The target is a DUF721 domain-containing protein from Gammaproteobacteria, possibly a single domain of it: MNKSRHISSLIFEDNSSISELYKKAIFYKKTDTKLKKILNLDFQNHFQLSNIEKNVVTIVVDSSAWATRLRYNIPKILKVMNDQLNFTAIKTIRIKVKNNY

The starting binder is a nanobody, numbered sequentially rather than by an antibody scheme: EVQLLESGGGLVQPGGSLRLSCAASGFTSDNSILSWVRQAPGKGPEWVSGIIVSLGRTYYARSVKGRFTISRDNSKNTLYLQMNSLRAEDTAVYYCARVDLDRVSDDSYELSFYRGQGTLVTVSS

Structure prediction before any mutation:
Amino acid sequence: MNKSRHISSLIFEDNSSISELYKKAIFYKKTDTKLKKILNLDFQNHFQLSNIEKNVVTIVVDSSAWATRLRYNIPKILKVMNDQLNFTAIKTIRIKVKNNY
Amino acid sequence: EVQLLESGGGLVQPGGSLRLSCAASGFTSDNSILSWVRQAPGKGPEWVSGIIVSLGRTYYARSVKGRFTISRDNSKNTLYLQMNSLRAEDTAVYYCARVDLDRVSDDSYELSFYRGQGTLVTVSS
Repeated sequence: MNKSRHISSLIFEDNSSISELYKKAIFYKKTDTKLKKILNLDFQNHFQLSNIEKNVVTIVVDSSAWATRLRYNIPKILKVMNDQLNFTAIKTIRIKVKNNY
Repeated sequence: EVQLLESGGGLVQPGGSLRLSCAASGFTSDNSILSWVRQAPGKGPEWVSGIIVSLGRTYYARSVKGRFTISRDNSKNTLYLQMNSLRAEDTAVYYCARVDLDRVSDDSYELSFYRGQGTLVTVSS
């Protein structure tokens, strides 16, 4: 069988470089899911949290039109991140439009 | 169902270059980690390089950093590995691998792993 479904050993073994890569990706996905459960916005399938670095959260959106709509929600997103998801120092939401090509 | 097909392997002299391709078909997702893994004859698998698609960030094993470049063509759902300054120890079957995070949430921790059949790279005089 050349395909495997559900292999978790790559994440939790002593290979630090590959473990760090998977741990980062999983952490951002879990955080995105938590944020969206609280925000409950009708367009939230058009953006995804992609990075948290120090005081800055980066969110990728599908288009500049969605970026504009997301921008109006920045104060709400900051409040959720800091108050309900316990990120104590997030100051900035950076919005990037996805390079789909 | 996700299928991965590697190509571009072959015989090359030390110091030479090759470019591997991995074409994906079936369901695709921005919530994935794409990787190259290699296995030399008689040895276990060794992770080579990876990209977290949502971040656009690339990662490299120490043994290939500076010589190999991973990249992705989003429009064609194709992953590449540019291999330069090849050495005999780079001889291996190279596999494209994909881990999907679509079923990962605060309550769920389920990973889907896919790997292709591999493409052989032989670096020899």

Structures and outcomes alike are computed rather than measured, each effect coming from a comparison of predicted interfaces.

Step 1, p.Ser54His + p.Tyr59His, edits the binder's CDR2, where Ser54 grazes target Gln48 and Tyr59 rests on target Leu21. The variant is predicted to engage the target about as strongly as the starting design, which remains the running best. His54 makes only marginal contact, while His59 still covers Leu21, suggesting that a smaller ring suffices in this pose.

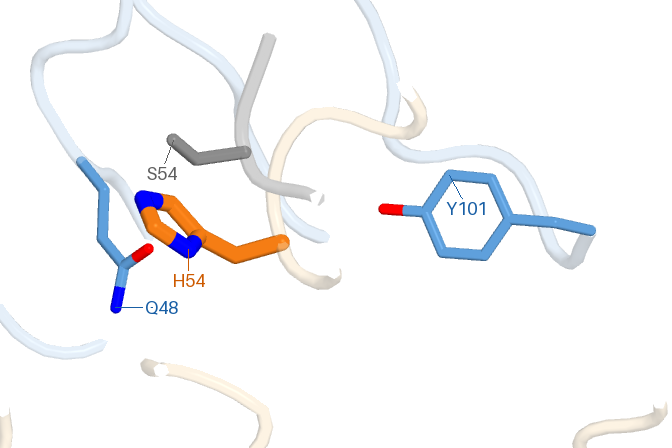
The p.Ser54His edit is shown near target Gln48 and Tyr101, with the old side chain gray, the new one orange and target residues blue. Dashes in these pictures mark polar contacts in a single prediction; only those that persist from model to model count as bonds in the text.

Step 2 is p.Ser35Phe + p.Leu111Tyr. Ser35 in CDR1 scarcely reaches target Tyr22, and Leu111 in CDR3 lies against target Ile26. Predicted binding is tighter, and both edits are kept. In a shifted pose, Phe35 meets target Ile18, Tyr111 meets Tyr22, and the backbone of binder Leu55 hydrogen-bonds to target Ser50. Either new ring, or both, may improve burial of the helix's nonpolar face.

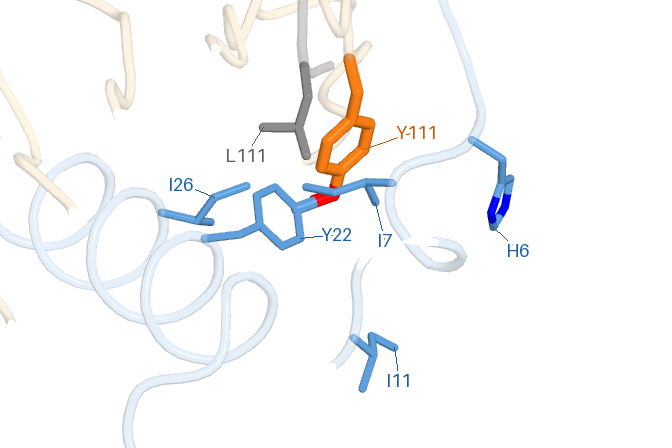
The p.Leu111Tyr edit is shown with target His6, Ile7, Ile11, Tyr22 and Ile26.

Step 3 combines p.Gly56Asp + p.Asp102Ser + p.Asp107Glu + p.Phe113Val. Gly56 in CDR2 and Asp102 in CDR3 lack stable partners; further along CDR3, Asp107 forms a salt bridge with target Lys30 and Phe113 contacts target Leu10. Together the edits strongly favor modelled binding and are carried forward. Asp56 hydrogen-bonds to the backbone and side chain of target Asn99, and binder Phe35 gains target Phe12. Ser102 and Glu107 hold no steady contact, and Val113 only skims the target. The new anchor on Asn99 is a plausible cause, although no edit is isolated.

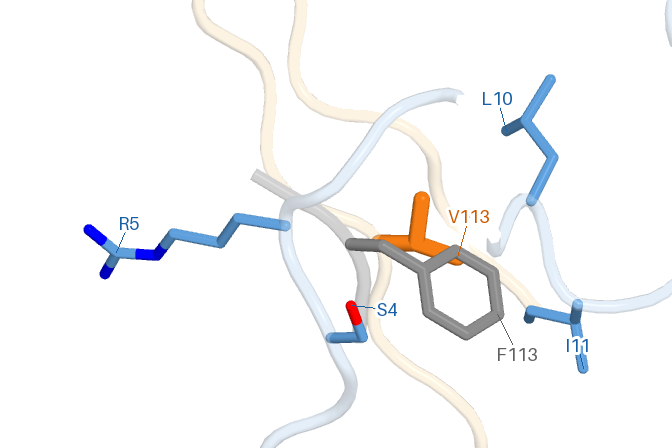
The p.Phe113Val edit is shown with target Ser4, Arg5, Leu10 and Ile11.

Step 4, p.Thr58Arg, replaces a CDR2 residue with no lasting target contact. Computed affinity probably stays level with the running best, and the edit is set aside. The arginine brushes target Asn99 and Tyr101, apparently too lightly to matter here.

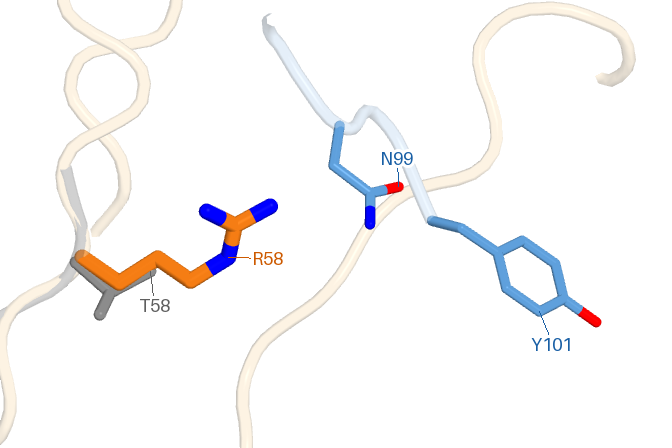
The p.Thr58Arg edit is shown with target Asn99 and Tyr101.

Step 5 is p.Arg57Asn + p.Tyr111Pro. Arg57 in CDR2 hydrogen-bonds to target Asn51 and the backbone of target Ser50, while Tyr111 leans on target Tyr22. The variant is predicted to engage less strongly and is dropped. Asn57 holds Ser50 but not Asn51, and Pro111 contacts target Phe12 and Tyr22. Binder Leu55 and Asp56 each lose a hydrogen bond, so a disturbed CDR2 network may outweigh contacts gained elsewhere.

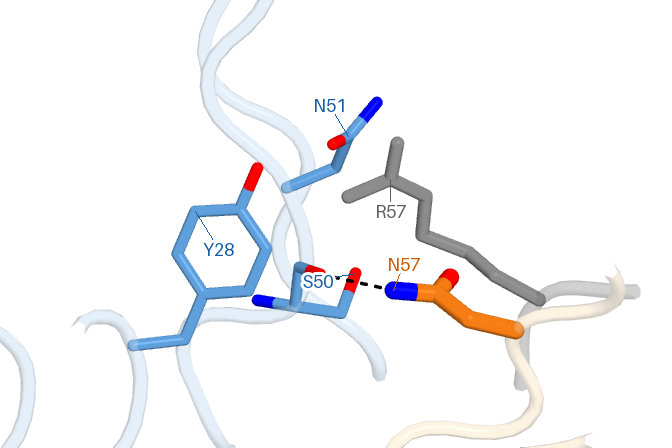
The p.Arg57Asn edit is shown with target Tyr28, Ser50 and Asn51.

Step 6 introduces p.Asn31Glu + p.Ser54Trp + p.Arg57Leu + p.Ser112Trp. Asn31 in CDR1 grazes target Lys29, Ser54 contacts target Gln48, Arg57 bonds to target Ser50 and Asn51, and Ser112 in CDR3 is unengaged. Modelled binding is far less tight, so the running best stands. Glu31 gains a salt bridge to Lys29 and Trp54 reaches target Ala25, but the pose shifts. Leucine cannot supply the arginine's hydrogen bonds, and neighbouring CDR2 bonds also disappear, which probably contributes.

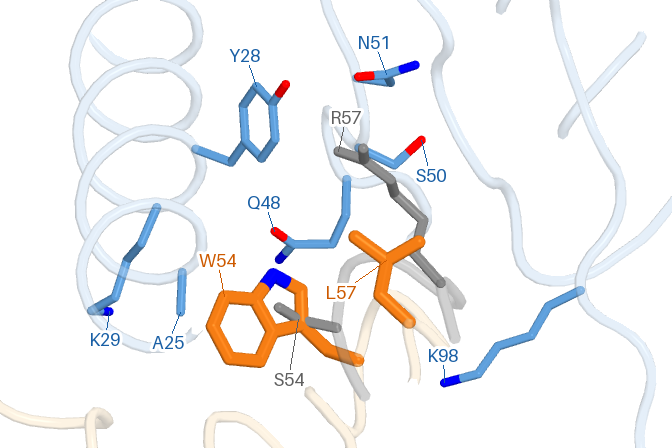
The p.Ser54Trp + p.Arg57Leu edits are shown with target residues including Ala25, Gln48, Ser50 and Asn51.

Step 7, p.Ser112Asp, puts a charge at that unengaged CDR3 position. The edit has a neutral influence on predicted binding and is not retained. Asp112 meets target Ser4 while binder Phe35 loses target Phe12, perhaps an even exchange.

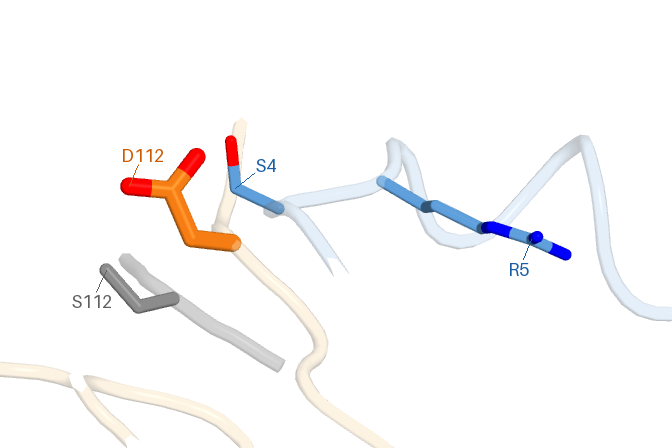
The p.Ser112Asp edit is shown with target Ser4 and Arg5.

Step 8 is p.Phe35Tyr + p.Leu101His + p.Asp106Ser + p.Ser112Ile. Phe35 sits against target Phe12 and Ile18; in CDR3, Leu101 contacts target Tyr22, Asp106 skims target Lys30, and Ser112 has no partner. Expected affinity probably sinks below the running best, and the set is discarded. Tyr35 keeps both contacts, but none of the other new residues holds the target. Lost leucine packing, or a hydroxyl in nonpolar surroundings, could be responsible.

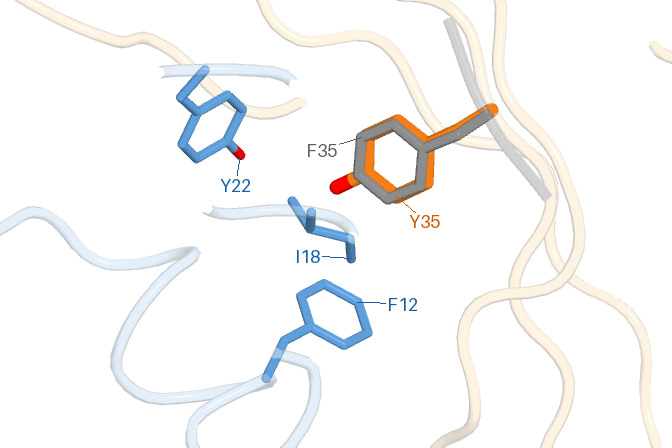
The p.Phe35Tyr edit is shown with target Phe12, Ile18 and Tyr22.

Step 9 brings p.Leu55Tyr + p.Tyr59Trp + p.Leu101Thr + p.Asp106Trp. Leu55 nestles among target Tyr28, Gln48 and Ser50, and Tyr59 covers target Leu21 and Lys24; Leu101 and Asp106 sit as before. The variant is predicted to engage far less strongly and is not kept. It cannot be placed reliably on the target, so crowding by the larger rings remains conjecture.

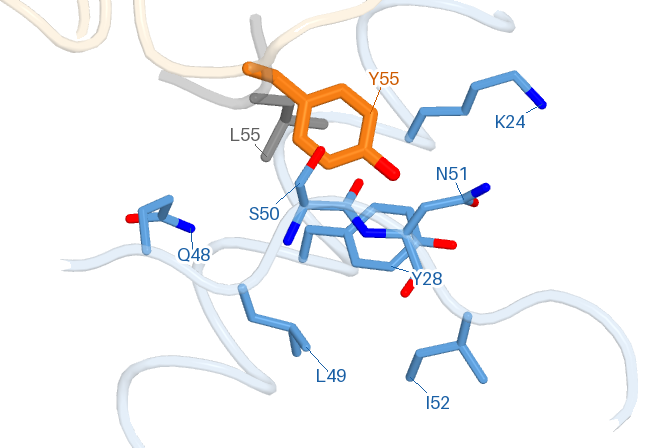
The p.Leu55Tyr edit is laid onto the earlier design's pose, near target Tyr28, Gln48 and Ser50.

Step 10, p.Phe35Ser + p.Asp56Gly + p.Tyr111Leu + p.Val113Phe, restores four starting residues. Phe35 contacts target Phe12 and Ile18, Asp56 bonds to target Asn99, Tyr111 meets target Tyr22, and Val113 grazes target Ser4 and Leu10. Computed binding is much less tight, and the reversions are dropped. The pose shifts, and although Leu111 and Phe113 find nonpolar partners, the Asn99 bonds vanish and binder Ile33 and Trp47 leave target Leu21. The replaced residues appear collectively to seat the binder on the helix.

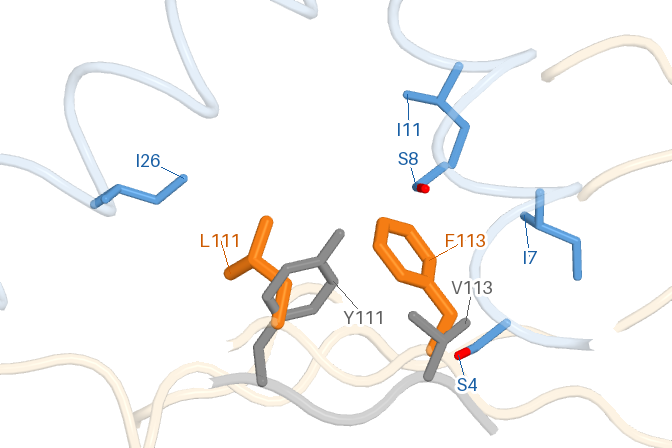
The p.Val113Phe + p.Tyr111Leu edits are shown with the old binder laid onto the new pose, near target Ser4, Ile7, Ile11 and Ile26.

Step 11, p.Glu110Pro, changes a CDR3 residue without a steady partner. The edit favors predicted binding and joins the running best. Pro110 merely brushes target Tyr22, but binder Val99 now packs against that ring, binder Glu107 forms a salt bridge with target Lys30, and framework Arg115 reaches target Ile7. Proline restricts backbone rotation and may help by shaping the loop.

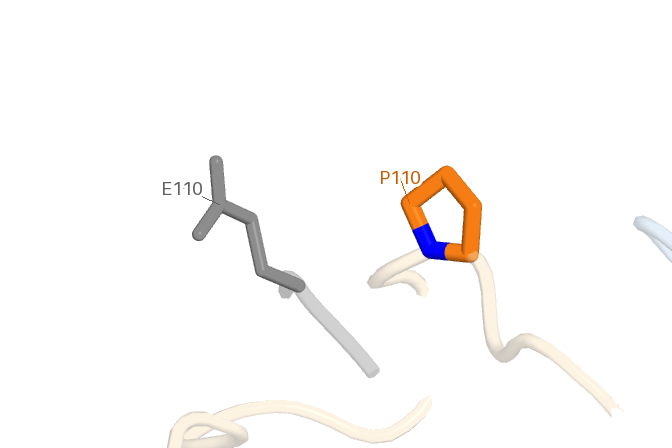
The p.Glu110Pro edit is shown with the old binder laid onto the new pose and no target residue close enough to draw.

Step 12 is p.Ser29Phe + p.Thr58Arg + p.Ser112Arg. Ser29 in CDR1 is unengaged, Thr58 now grazes target Tyr101, and Ser112 hydrogen-bonds to target His6. Modelled affinity probably rises above the running best, and all three edits are kept. Arg58 bonds to the backbones of target Asn99 and Tyr101, and framework Arg72 also bonds to Asn99. Phe29 has no partner and Arg112 only faint ones. The new bonds seem the likeliest cause, but p.Thr58Arg alone is neutral in step 4, so any benefit would depend on Pro110 or the accompanying edits.

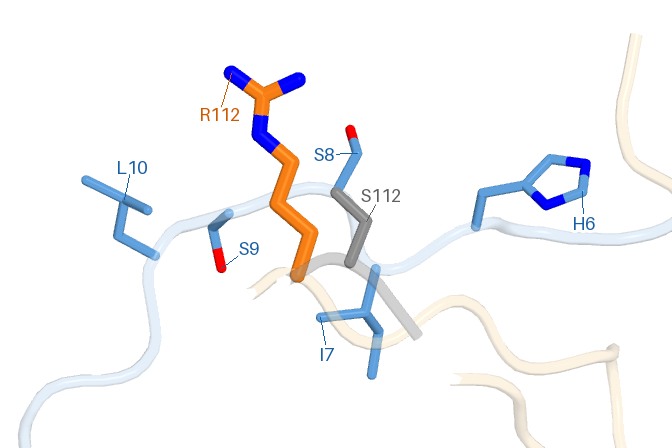
The p.Ser112Arg edit is shown with the target segment from His6 to Leu10.

Step 13 combines p.Asp56Asn + p.Arg57Thr + p.Tyr109Leu. Asp56 engages target Lys98 and Asn99, Arg57 bonds to target Ser50 and Asn51, and Tyr109 in CDR3 skims target Tyr22. The variant is expected to engage far less strongly and is discarded. Asn56 retains only Lys98, Thr57 hardly reaches Ser50, and binder Leu55 loses its backbone bond. Since Leu109 still skims Tyr22, the cost probably arises in CDR2.

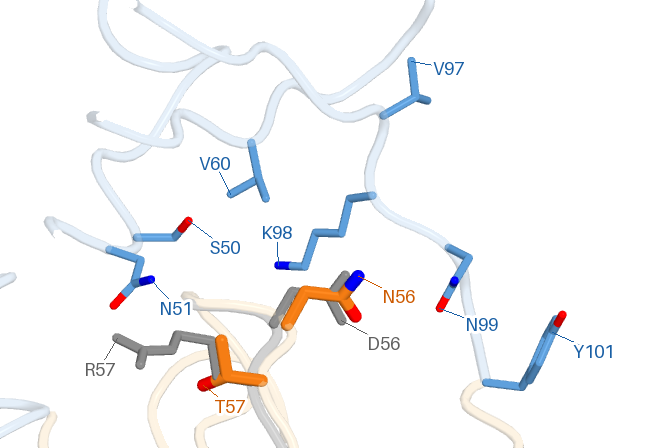
The p.Asp56Asn + p.Arg57Thr edits are shown with target residues including Ser50, Asn51, Lys98 and Asn99.

Step 14, p.Leu55Gly + p.Ser105Gly, removes the side chain lodged among target Tyr28, Gln48 and Ser50, and one in CDR3 that grazes target Lys30. Predicted binding is far less tight, and neither edit is kept. Gly55 preserves the backbone bond to Ser50 but none of the packing, while binder Arg57 trades its hydrogen bonds for a salt bridge to target Glu53. The leucine may both fill this surface and position its neighbours, though added flexibility could also matter.

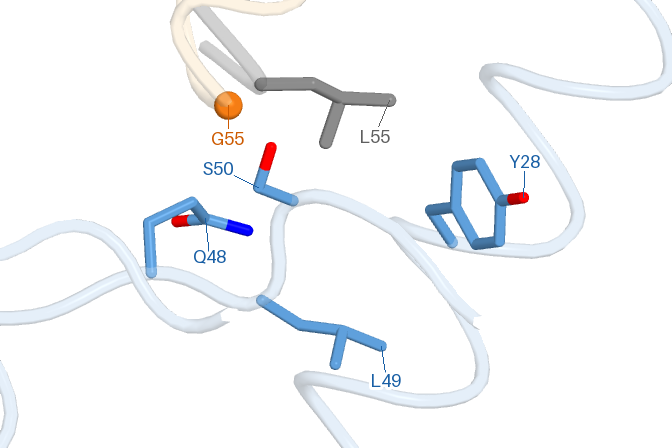
The p.Leu55Gly edit is shown with target Tyr28, Gln48, Leu49 and Ser50.

Step 15 is p.Ile33Leu + p.Tyr59Asp + p.Ser105Asn + p.Tyr114Gly. Ile33 in CDR1 spans target Leu21, Tyr22 and Ala25, and Tyr59 covers target Leu21 and Lys24; in CDR3, Ser105 grazes target Lys30 and Tyr114 rests on target His6. The set strongly disfavors computed binding and is dropped. The pose moves, Leu33 loses Ala25, Asp59 scarcely reaches Leu21, and Gly114 has no partner. Reduced packing and a charge beside Leu21 are both plausible costs.

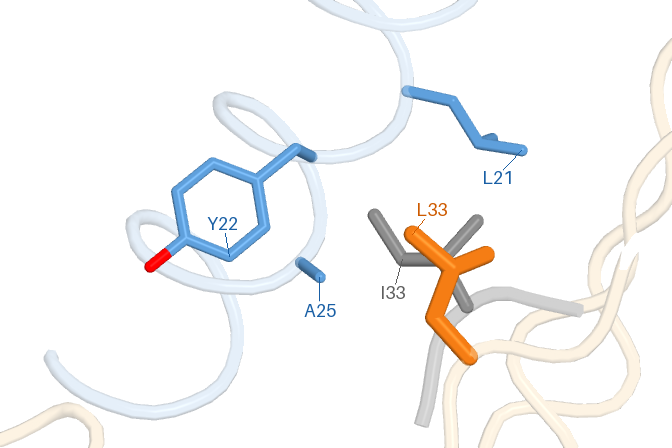
The p.Ile33Leu edit is shown with target Leu21, Tyr22 and Ala25.

Step 16 introduces p.Ile33Val + p.Leu55Val + p.Ser108Gly + p.Tyr109Phe. Ile33 and Leu55 hold the helix and strand contacts just described, Ser108 in CDR3 is unengaged, and Tyr109 skims target Tyr22. Predicted affinity probably sinks far below the running best, which stands. Val33 keeps only target Leu21, while Val55 gains target Val60 but loses target Tyr28 and the bond to Ser50. The shorter valines likely underfill these sites.

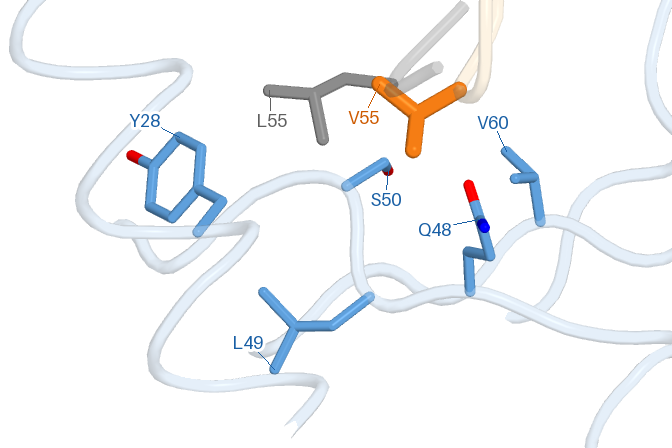
The p.Leu55Val edit is shown with target Tyr28, Gln48, Leu49, Ser50 and Val60.

Step 17, p.Leu101Val, shortens a residue that contacts target Tyr22 and Ala25 and bonds through its backbone to target Lys29. The variant is modelled to engage about as strongly as the running best and is not adopted. Val101 keeps Tyr22 and the backbone bond, which apparently suffices.

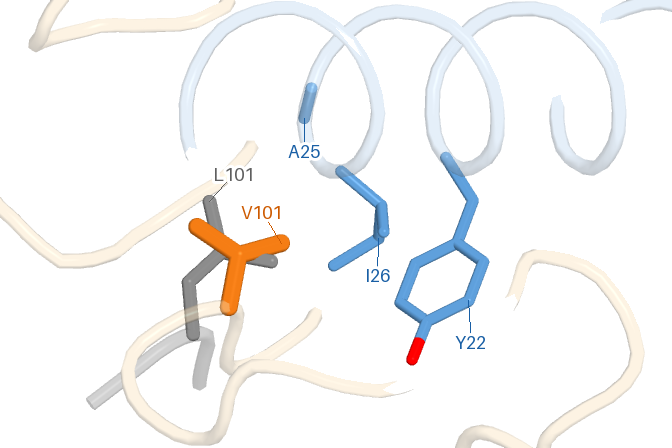
The p.Leu101Val edit is shown with target Tyr22, Ala25 and Ile26.

Step 18 is p.Ser102Thr + p.Ser108Thr in CDR3, where Ser102 brushes target Lys29 and Ser108 has no partner. Expected binding is about as tight, and the serines stay. Neither threonine makes steady contact, so the added methyl groups probably lie outside the interface.

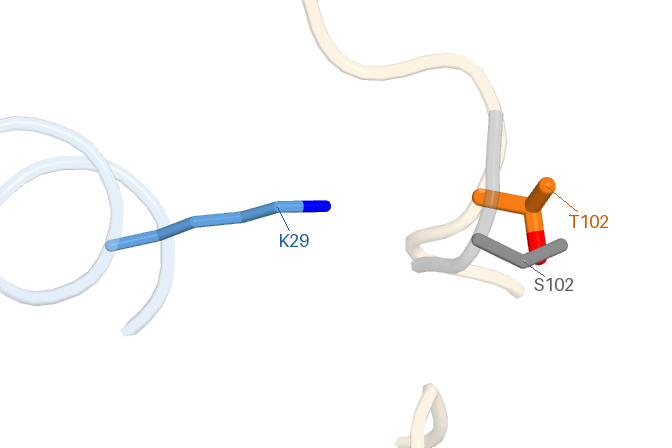
The p.Ser102Thr edit is shown with target Lys29.

The overall best is therefore the design from step 12, which accumulates the edits of steps 2, 3, 11 and 12 and is predicted to bind far better than the start: EVQLLESGGGLVQPGGSLRLSCAASGFTFDNSILFWVRQAPGKGPEWVSGIIVSLDRRYYARSVKGRFTISRDNSKNTLYLQMNSLRAEDTAVYYCARVDLSRVSDESYPYRVYRGQGTLVTVSS

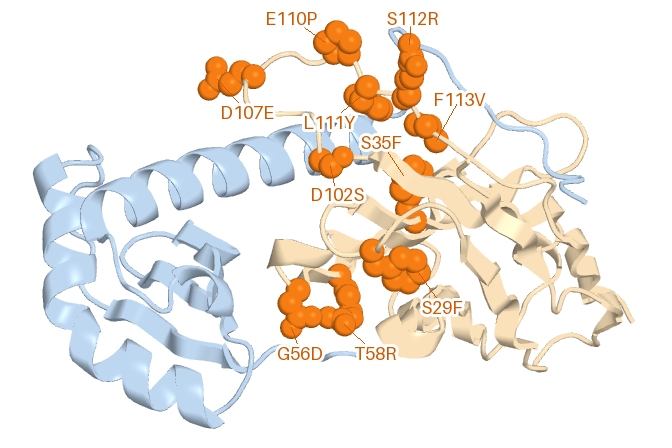
The final complex is shown with the target pale blue, the binder pale orange and the side chains that differ from the start as orange spheres.

The predictions favor a binder that covers the target helix around Ile18, Leu21, Tyr22 and Ala25 with aliphatic and aromatic side chains. Binder Ile33, Phe35, Trp47, Ile52, Tyr59, Val99, Val104 and Tyr111 provide this surface, with leucine or valine at 101. Pro110 seems to organize CDR3, from which Glu107 reaches target Lys30. In CDR2, they favor Leu55 against target Tyr28, Gln48 and Ser50, the long hydrogen-bond donor Arg57 at target Ser50 and Asn51, and Asp56 and Arg58 bonding to the target loop around Asn99.

Binder positions 102 and 108 tolerate a conservative change. The changes to avoid, each seen only alongside other edits, are resizing Leu55, reshaping Ile33, shortening Arg57, replacing Phe35, Asp56 or Tyr111, placing aspartate or tryptophan at 59, and making position 101 polar. In these predictions, a new salt bridge does not rescue a variant that has lost CDR2 packing and hydrogen bonds.